Target, a DUF2442 domain-containing protein from Sulfobacillus: MPNGFSRPPEGSNGNLPQVIAVRPFPEYLLVLKFKDGDLRVFDMKPMLWGEMFEPLRAKDLFNQVRVEDGTIVWPNGADIDPEQLYEESSPLFPLDCL
Starting design, an antibody Fv of heavy and light variable domains: VH: QVQLQQSGAELVKPGASVKLSCKASGYTFTGYFIYWVKQRPGQGLEWIGEIYPGDGEINFNEKFKSKATLTVDKSSSTAYMQLSSLTSEDSAVYYCTRGFSDGYWGQGTLVTVSA VL: DIQMTQSPASLSVSVGETVTITCRASENIYKQLAWYQQKQGKSPQLLVYAGSKLNDGVPSRFSGSGSGTQYSLKINSLQSEDFGSYYCQHRSGTTITFGGGTKLEIK

Backbone model:
Amino acid sequence: MPNGFSRPPEGSNGNLPQVIAVRPFPEYLLVLKFKDGDLRVFDMKPMLWGEMFEPLRAKDLFNQVRVEDGTIVWPNGADIDPEQLYEESSPLFPLDCL
Amino acid sequence: QVQLQQSGAELVKPGASVKLSCKASGYTFTGYFIYWVKQRPGQGLEWIGEIYPGDGEINFNEKFKSKATLTVDKSSSTAYMQLSSLTSEDSAVYYCTRGFSDGYWGQGTLVTVSA
Amino acid sequence: DIQMTQSPASLSVSVGETVTITCRASENIYKQLAWYQQKQGKSPQLLVYAGSKLNDGVPSRFSGSGSGTQYSLKINSLQSEDFGSYYCQHRSGTTITFGGGTKLEIK
């Protein structure tokens, strides 16, 4: 689980994805950098349901996302499992924004 | 307990304006959008717009951009919607809601525009 | 602008029947769709979100399905308390659109 997930690594297969940088972009996109150097794009629009995530539709709140202990978090306490972030993101292709 | 208490029914003349209120309680007012929805008698739901009290961000259905003005008063945890230049097409029940996901809606305010 | 076409506009059915209500989007909406029930004189209540996820406390006889441009709400074994109006809703970031509604009446 993301929150407090600086938990001790699990066994030898505990190479869970870790986010080391996040940058918000227009239209509720996130560019994520993972510890292995992988750059990925995550679309938050399908996530904007429920008590904690619906308020993230406010753009200034959305843009306050930050990395915390290998995951991402917003000031209202919303966070996302880094495994989900990795699995549901797309590779960032070479674009002008690189 | 989350509650949204809306102002009472309005009977107004064409061309006038009306200001509807939605008083929130039981939660942190600045942490959630307030959405406004219109429902004409026997008709479906229309999203009018929304305001985030935390920073004042407003989003509108383009159809309502010149009709409605959204404001908040953080000190009283109250959202307002002013409807201007009223016509019979504005006769409806107007709802406020904190979010479409958690089911906290006001009871609705009936506005009747009649000569 | 994404347009939502909901059908049927009304339906007259008996208790115990199964009904299906559909919404079609003018383009792929990636399951960013919810279903609401509104009983006479009451505010709308969320039934299904994200295309198929059942809201807490909603009876399991309700189910949502679909992807892309086509979505459905199904009510199995209709109960007397299920009569009322039903709406789909799409959200695309800062834009929200309701379907035209379906009035479900007792036969």
């Amino acid at each position: 689980m993301p929150n407090g997930f600086s938990r001790p690594p699990e066994g030898s297969n505990g190479n869970l994805p870790q986010v080391i940088a996040v940058r918000p972009f227009p239209e509720y996109l996130l560019v994520l950098k993972f510890k292995d150097g992988d750059l990925r794009v995550f679309d938050m629009k399908p996530m904007l349901w429920g008590e904690m995530f619906e308020p993230l539709r406010a753009k200034d709140l959305f843009n306050q996302v930050r990395v915390e202990d290998g995951t991402i978090v917003w000031p209202n306490g919303a966070d996302i499992d880094p495994e989900q972030l990795y699995e549901e993101s797309s590779p960032l292709f070479p674009l002008d924004c690189l | 307990q989350v509650q949204l208490q809306q102002s009472g029914a309005e009977l107004v003349k064409p061309g006038a304006s009306v200001k509807l209120s939605c008083k929130a309680s039981g939660y942190t007012f600045t942490g959630y959008f307030i959405y406004w929805v219109k429902q004409r008698p026997g008709q479906g739901l229309e999203w009018i717009g929304e305001i985030y009290p935390g920073d004042g961000e407003i989003n509108f259905n383009e159809k309502f951009k010149s009709k409605a003005t959204l404001t908040v008063d953080k000190s009283s945890s109250t959202a307002y919607m002013q409807l201007s230049s009223l016509t019979s097409e504005d006769s409806a029940v107007y709802y406020c809601t904190r979010g479409f996901s958690d089911g906290y809606w006001g009871q609705g305010t009936l506005v009747t525009v009649s000569a | 602008d994404i347009q939502m076409t909901q059908s049927p506009a009304s339906l007259s059915v008996s208790v115990g029947e199964t009904v299906t209500i559909t919404c079609r989007a003018s383009e792929n909406i990636y399951k960013q769709l919810a279903w609401y029930q509104q009983k006479q004189g009451k505010s709308p209540q969320l039934l299904v979100y994200a295309g198929s996820k059942l809201n807490d406390g909603v009876p399991s006889r309700f189910s949502g399905s679909g992807s892309g441009t086509q979505y459905s709400l199904k009510i199995n074994s209709l109960q007397s308390e299920d009569f009322g109006s039903y709406y789909c809703q799409h959200r695309s970031g800062t834009t929200i659109t309701f379907g035209g509604g379906t009035k479900l009446e007792i036969k």

Residues were numbered sequentially along each chain. The site was strongly charged, with target Lys45, Pro46, Glu54, Pro55, Arg57, Lys59 and Asp60 on helices and Tyr28, Trp49, Gly50, Glu51 and Ala58 in loops. In the starting model, heavy Tyr32, Tyr35 and Ser101 hydrogen-bonded to the acidic patch around target Glu51 and Glu54, heavy Glu50 and Glu57 formed salt bridges with target Arg57 and Lys59, and the light chain surrounded target Trp49. Both the structures and the changes in binding described here were computed by a model that scores predicted interfaces; nothing was measured.

The first variant carried two heavy-chain replacements, Tyr35 to Ile in CDR-H1 and Ser101 to Ala in CDR-H3. It scored far below the starting design, which remained the working design. Heavy Tyr35 had hydrogen-bonded to target Glu54 and Arg57, and heavy Ser101 to target Glu54 and the backbone of target Gly50. The model gave no reliable interface for the variant, but neither new side chain can hydrogen-bond, which probably contributed.

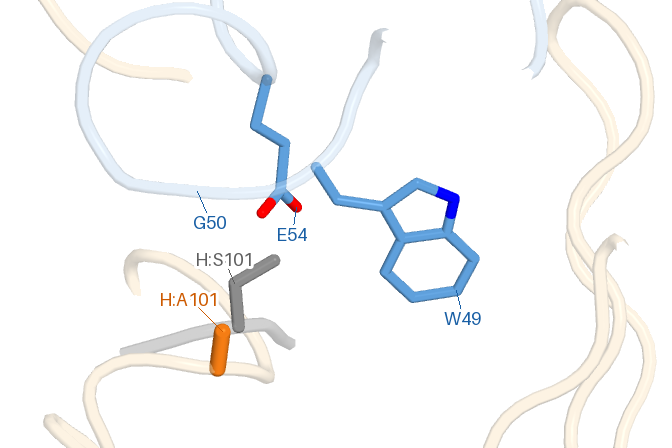
Heavy Ser101 to Ala laid onto the earlier design's pose, with the old side chain in gray, the new one in orange and target Trp49, Gly50 and Glu54 in blue. Only one of the repeated predictions is pictured each time, with dashes for its possible hydrogen bonds; the description keeps to bonds found in a majority of the models.

The next variant combined heavy Tyr32 to Asn in CDR-H1 with heavy Ser101 to Asn. It was predicted to weaken binding greatly, and the working design stood. Heavy Tyr32 had packed on target Glu51 and Pro55 and hydrogen-bonded to target Glu51. Asn is polar but lacks the aromatic ring, a likely loss against target Pro55. With no dependable pose, the share due to position 101 stayed unknown.

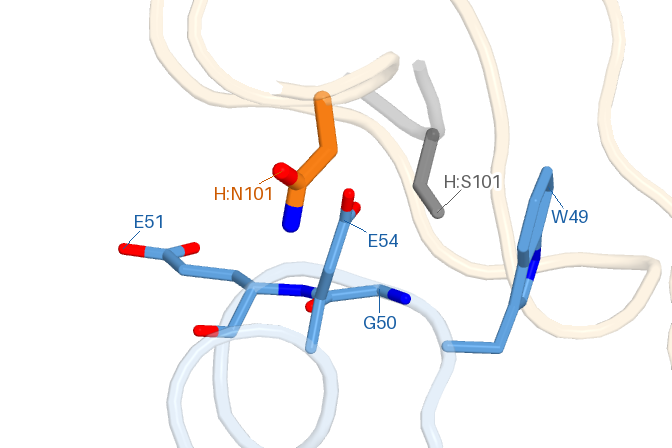
Heavy Ser101 to Asn, with target Trp49, Gly50, Glu51 and Glu54.

Heavy Tyr52 to Phe in CDR-H2 was then paired with heavy Arg98 to Asn in CDR-H3. The variant scored far below the working design and was not kept. Heavy Tyr52 had packed on target Ala58, while heavy Arg98 had made only slight contact with target Glu51. Losing a positive charge near an acidic residue may have hurt, although the interface could not be modelled reliably.

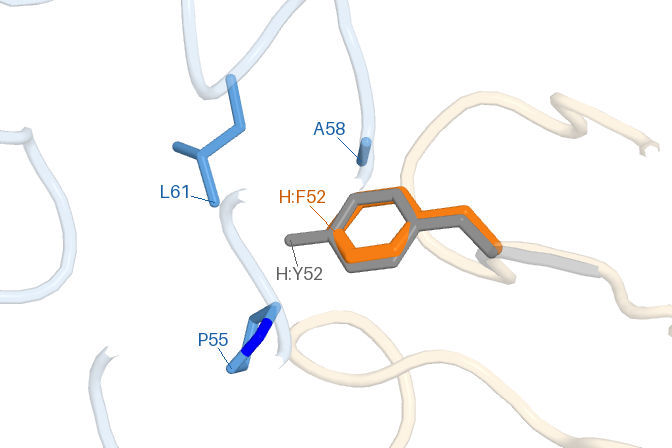
Heavy Tyr52 to Phe laid onto the earlier design's pose, with target Pro55, Ala58 and Leu61.

Two light-chain replacements followed, Leu33 to Ile in CDR-L1 and Asn55 to Ala in CDR-L2. This variant scored above the working design and took its place. The contacts offered little explanation: residue 33 touched target Trp49 only lightly before and after, and residue 55 had no lasting contact in either form. Light Gln32, itself unchanged, now packed on target Pro46 as well as Lys45.

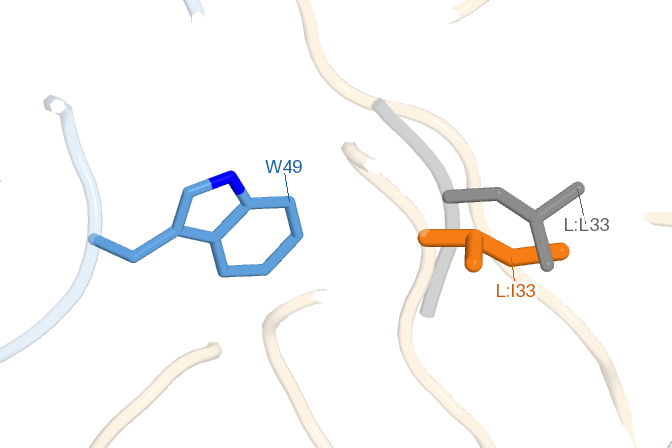
Light Leu33 to Ile, with target Trp49.

From this new working design, one variant took heavy Gly31 to Leu, heavy Ser101 to Arg, light Gln32 to Tyr and light Gly93 to Lys. It was predicted to destabilize the complex severely, and the working design was retained. Light Gly93, in CDR-L3, had used its backbone to hydrogen-bond to target Arg57. Lys placed a positive charge in that neighborhood, a plausible source of repulsion, but no trustworthy interface was available to test the idea.

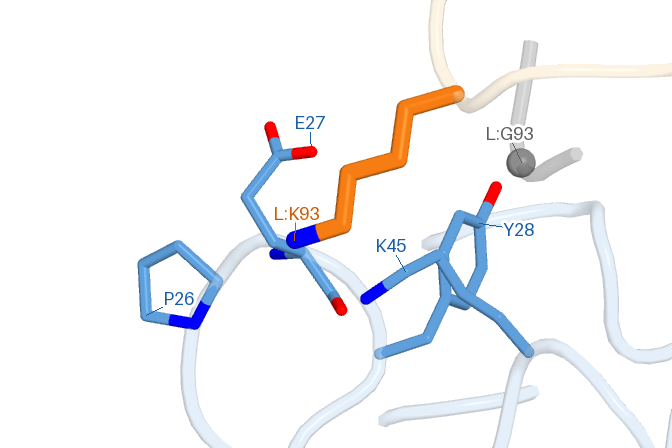
Light Gly93 to Lys laid onto the earlier design's pose, with target Pro26, Glu27, Tyr28 and Lys45.

Heavy Gly31 to Phe, heavy Tyr32 to Asn, heavy Arg98 to Asn and light Ile33 to Trp were tested together. The result scored far below the working design, which was kept. Heavy Phe31 packed on target Pro75 and Asn76, outside the original contacts. Heavy Asn32 lost the hydrogen bond and packing at target Glu51, keeping only a light touch on target Pro55; the smaller, non-aromatic side chain probably could not replace Tyr. Light Trp33 added no firm contact with target Trp49.

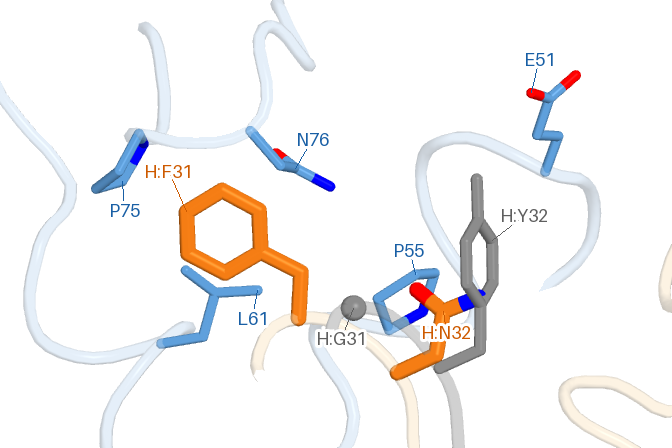
Heavy Tyr32 to Asn and heavy Gly31 to Phe, with target Glu51, Pro55, Leu61, Pro75 and Asn76.

Next, heavy Gly99 to Leu in CDR-H3 was combined with light Gly93 to Leu. Binding was predicted to weaken greatly, so neither replacement was carried forward. Light Leu93 packed on target Glu27 and Tyr28, but the backbone hydrogen bond to target Arg57 disappeared. Heavy Ser101 also lost its bond to the backbone of target Gly50, and light Gln32 its packing on target Lys45 and Pro46. The bulk added at two glycines may have shifted the loops.

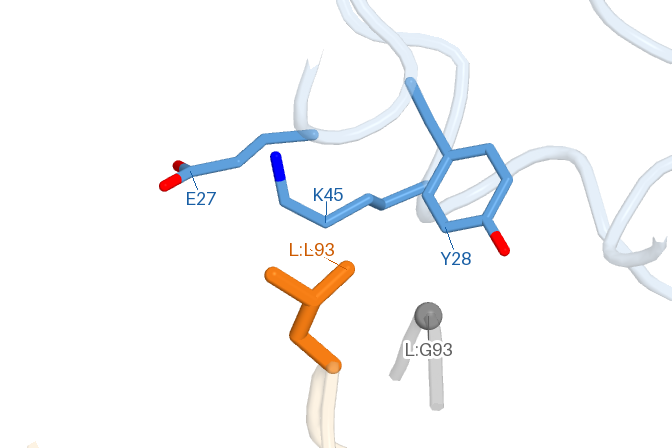
Light Gly93 to Leu, with target Glu27, Tyr28 and Lys45.

A further variant joined heavy Gly31 to Ala, heavy Glu57 to Phe, heavy Phe100 to Leu and light Arg91 to Phe. It scored far below the working design and was set aside. Heavy Glu57 had formed a salt bridge with target Lys59, and light Arg91 one with target Glu54. Phe can form neither, so lost charge pairing was a reasonable suspect, though the model settled on no clear interface.

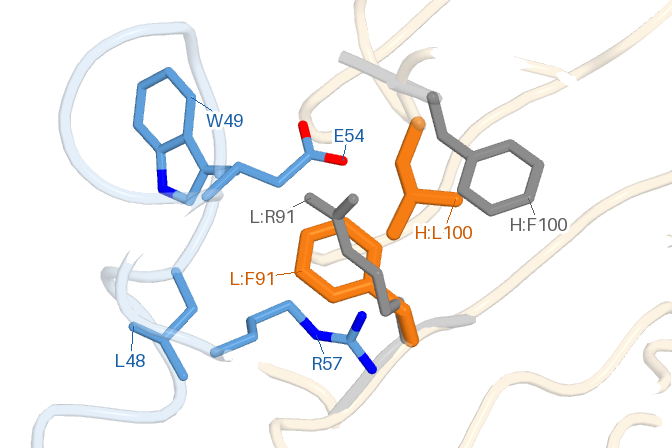
Light Arg91 to Phe and heavy Phe100 to Leu, with target Leu48, Trp49, Glu54 and Arg57.

Heavy Tyr35 to Val, heavy Asn59 to Arg, light Ile33 to Gln and light Gly93 to Leu came next. The complex was predicted to be much less stable, leaving the working design in place. Heavy Val35 made no lasting contact where Tyr had bonded to target Glu54 and Arg57, as expected of a side chain without a polar group. Heavy Arg59 gained hydrogen bonds to target Tyr28 and the backbone of target Arg57, but sat near that residue's like charge. Heavy Tyr32 and Glu57 also lost contacts.

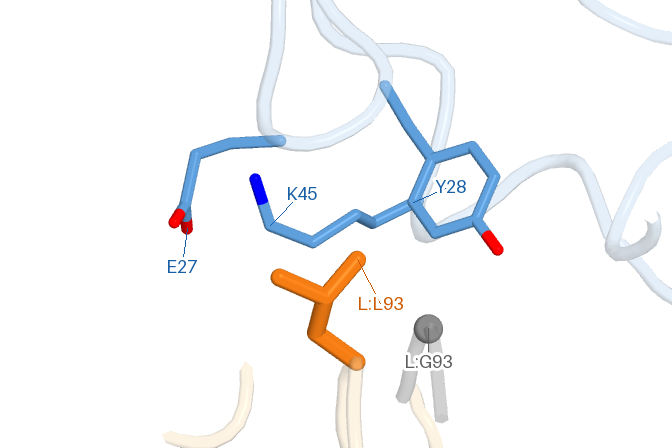
Light Gly93 to Leu, with target Glu27, Tyr28 and Lys45.

The following variant had heavy Tyr52 to Glu, heavy Phe100 to Met, light Ile33 to Tyr and light Arg91 to Gly. It too scored far below the working design, which did not change. Heavy Tyr52 had packed on target Ala58, and light Arg91 on target Trp49 and Arg57 while bridging to target Glu54. Gly has no side chain for those roles, a probable cost; the absence of a credible pose prevented a closer account.

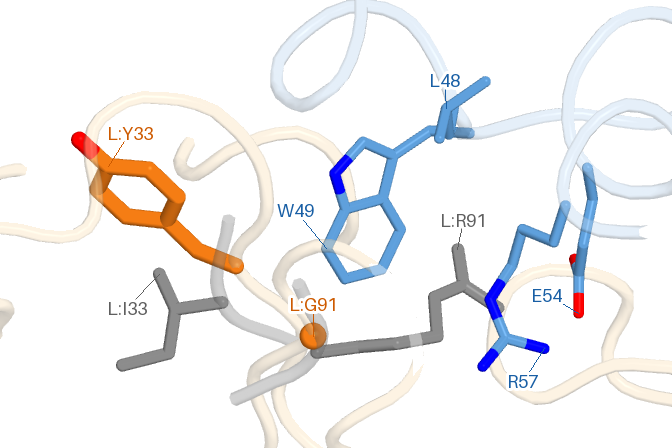
Light Arg91 to Gly and light Ile33 to Tyr laid onto the earlier design's pose, with target Leu48, Trp49, Glu54 and Arg57.

Heavy Gly31 to Asn, heavy Asn59 to Phe, heavy Gly99 to Ile and light Gly93 to Gln were then combined. Predicted binding fell steeply, and the working design was unchanged. The three heavy positions had made only slight contacts, with target Pro55, Lys59 and Glu54 respectively, while light Gly93 had held target Arg57 through its backbone. Added size at the glycines may have disturbed the fit, but the uncertain model left this open.

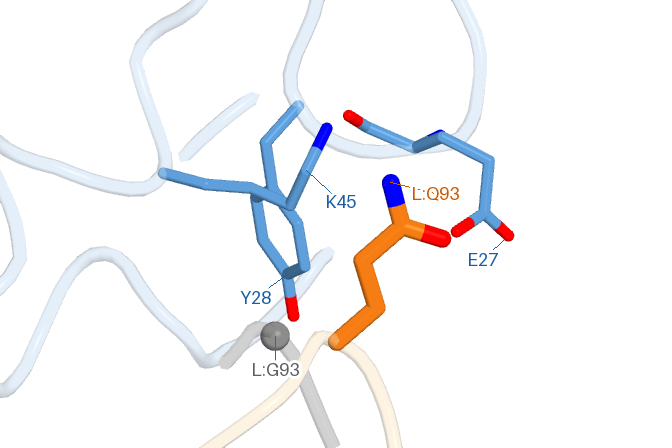
Light Gly93 to Gln laid onto the earlier design's pose, with target Glu27, Tyr28 and Lys45.

Four heavy-chain replacements came next: Phe33 to Trp in CDR-H1, Asp55 to Ser in CDR-H2, and Phe100 to Ala and Ser101 to Asp in CDR-H3. The variant was predicted to strengthen binding and became the working design. Heavy Trp33 packed on target Glu54 as well as Arg57 and Ala58, perhaps because its aromatic surface is larger. Heavy Ser55 removed a negative charge near target Asp60. Heavy Ala100 formed a backbone hydrogen bond with target Glu51, and heavy Asp101 packed on target Trp49 and Gly50 while still bonding to the latter's backbone. Salt bridges from heavy Glu57 and light Arg91 were lost, and no single replacement could be credited.

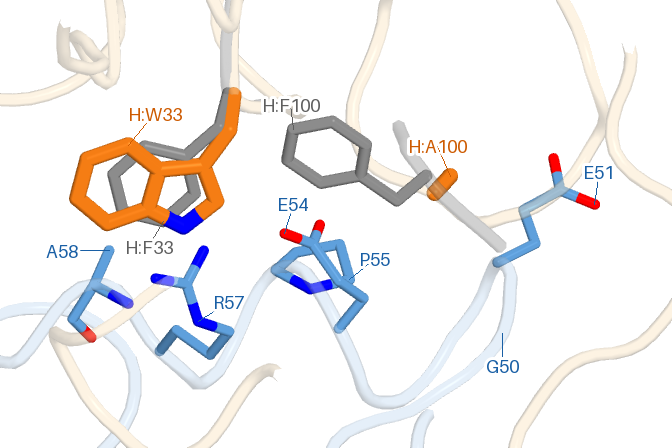
Heavy Phe33 to Trp and heavy Phe100 to Ala, with target Gly50, Glu51, Glu54, Pro55, Arg57 and Ala58.

On this design, heavy Tyr52 to Phe was joined by light Ile33 to Leu, Arg91 to Met and Thr94 to Asn. The variant scored far below the working design and was dropped. Locally it looked sound: heavy Phe52 packed on target Pro55 and Ala58, and light Met91 on target Trp49, Glu54 and Arg57. However, heavy Ala100 lost its contacts with target Glu51, and heavy Asp101 came near the like charge of target Glu54, which may have been unfavorable.

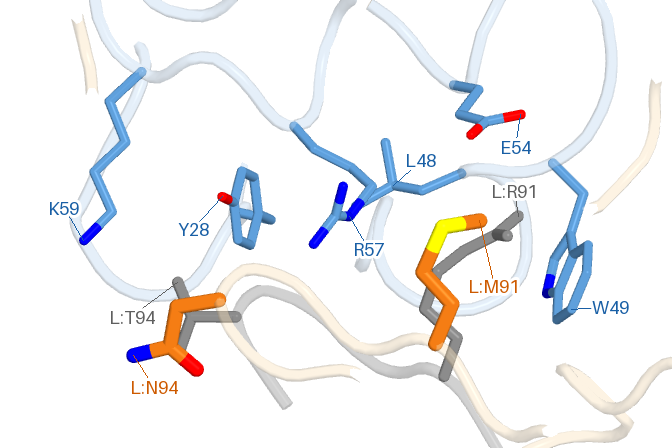
Light Arg91 to Met and light Thr94 to Asn, with target Tyr28, Leu48, Trp49, Glu54, Arg57 and Lys59.

Light Arg91 to Asp and light Ser92 to Ile, both in CDR-L3, formed the next variant. It was predicted to weaken binding greatly, and the working design held. Light Asp91 gave up packing on target Trp49 and Arg57 and lay near target Glu54, where like charges probably repelled. Light Ile92 gained packing on target Lys45, but heavy Ala100 again lost its contacts with target Glu51.

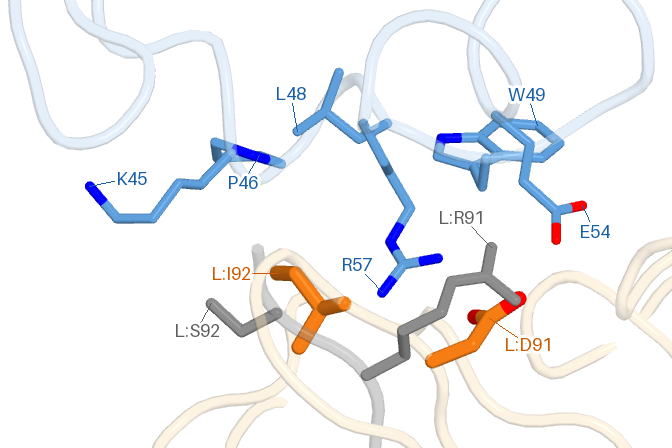
Light Arg91 to Asp and light Ser92 to Ile, with target Lys45, Pro46, Leu48, Trp49, Glu54 and Arg57.

The last variant combined heavy Gly31 to Asn, heavy Glu57 to Pro, heavy Asp101 to Gly and light Gly93 to Leu. It scored far below the working design and was rejected. Heavy Pro57 and Gly101 made no lasting contacts, whereas Glu57 had bonded to the backbone of target Lys59 and Asp101 to that of target Gly50. Loss of these polar side chains was the likeliest cause. Light Leu93 kept the backbone hydrogen bond to target Arg57, so that bond alone did not secure a good score.

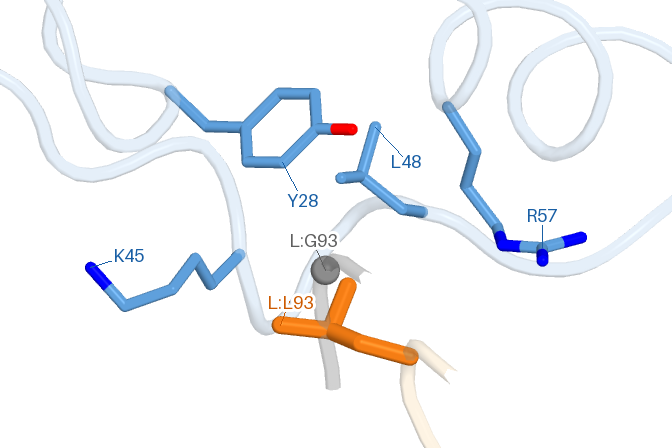
Light Gly93 to Leu, with target Tyr28, Lys45, Leu48 and Arg57.

The overall best was therefore the working design with heavy Trp33, Ser55, Ala100 and Asp101 and light Ile33 and Ala55, predicted to bind far better than the starting design: VH: QVQLQQSGAELVKPGASVKLSCKASGYTFTGYWIYWVKQRPGQGLEWIGEIYPGSGEINFNEKFKSKATLTVDKSSSTAYMQLSSLTSEDSAVYYCTRGADDGYWGQGTLVTVSA VL: DIQMTQSPASLSVSVGETVTITCRASENIYKQIAWYQQKQGKSPQLLVYAGSKLADGVPSRFSGSGSGTQYSLKINSLQSEDFGSYYCQHRSGTTITFGGGTKLEIK

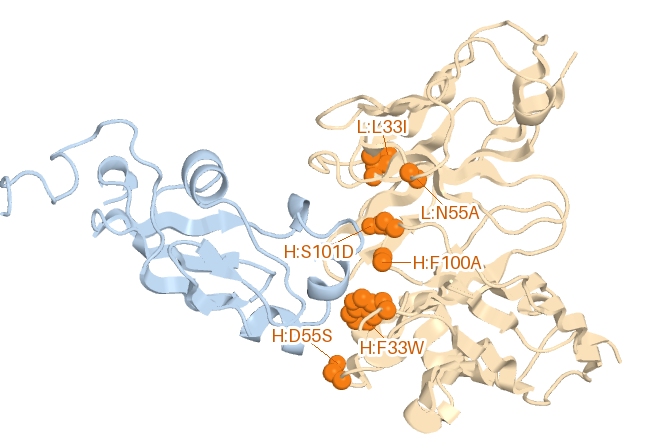
The whole final complex, with the target in pale blue, the antibody in pale orange and the side chains that differ from the start as orange spheres.

The predictions favored an antibody that met this target's charged surface with matched polar groups and its Trp49 with close packing. Heavy Tyr32 and Tyr35 appeared to need an aromatic ring with a hydroxyl, facing target Glu51, Glu54 and Arg57; Asn at 32 and Ile or Val at 35 appeared only in failed sets. Heavy Glu50 and Glu57 suited basic Arg57 and Lys59, and neither Phe nor Pro served at 57. Trp at heavy 33, Ala at 100 and Asp at 101 worked as a group with Ser55, so their separate worth is unknown. In the light chain, Arg91 was best left alone, since Phe, Gly, Met and Asp all accompanied large predicted losses, and Gly93 likewise, since Lys, Leu and Gln did too. The contacts gave no clear preference at light 33. The predictions advised against bulk at the loop glycines and acids placed beside target Glu54, but most of these replacements were tested in company, so each lesson remains provisional.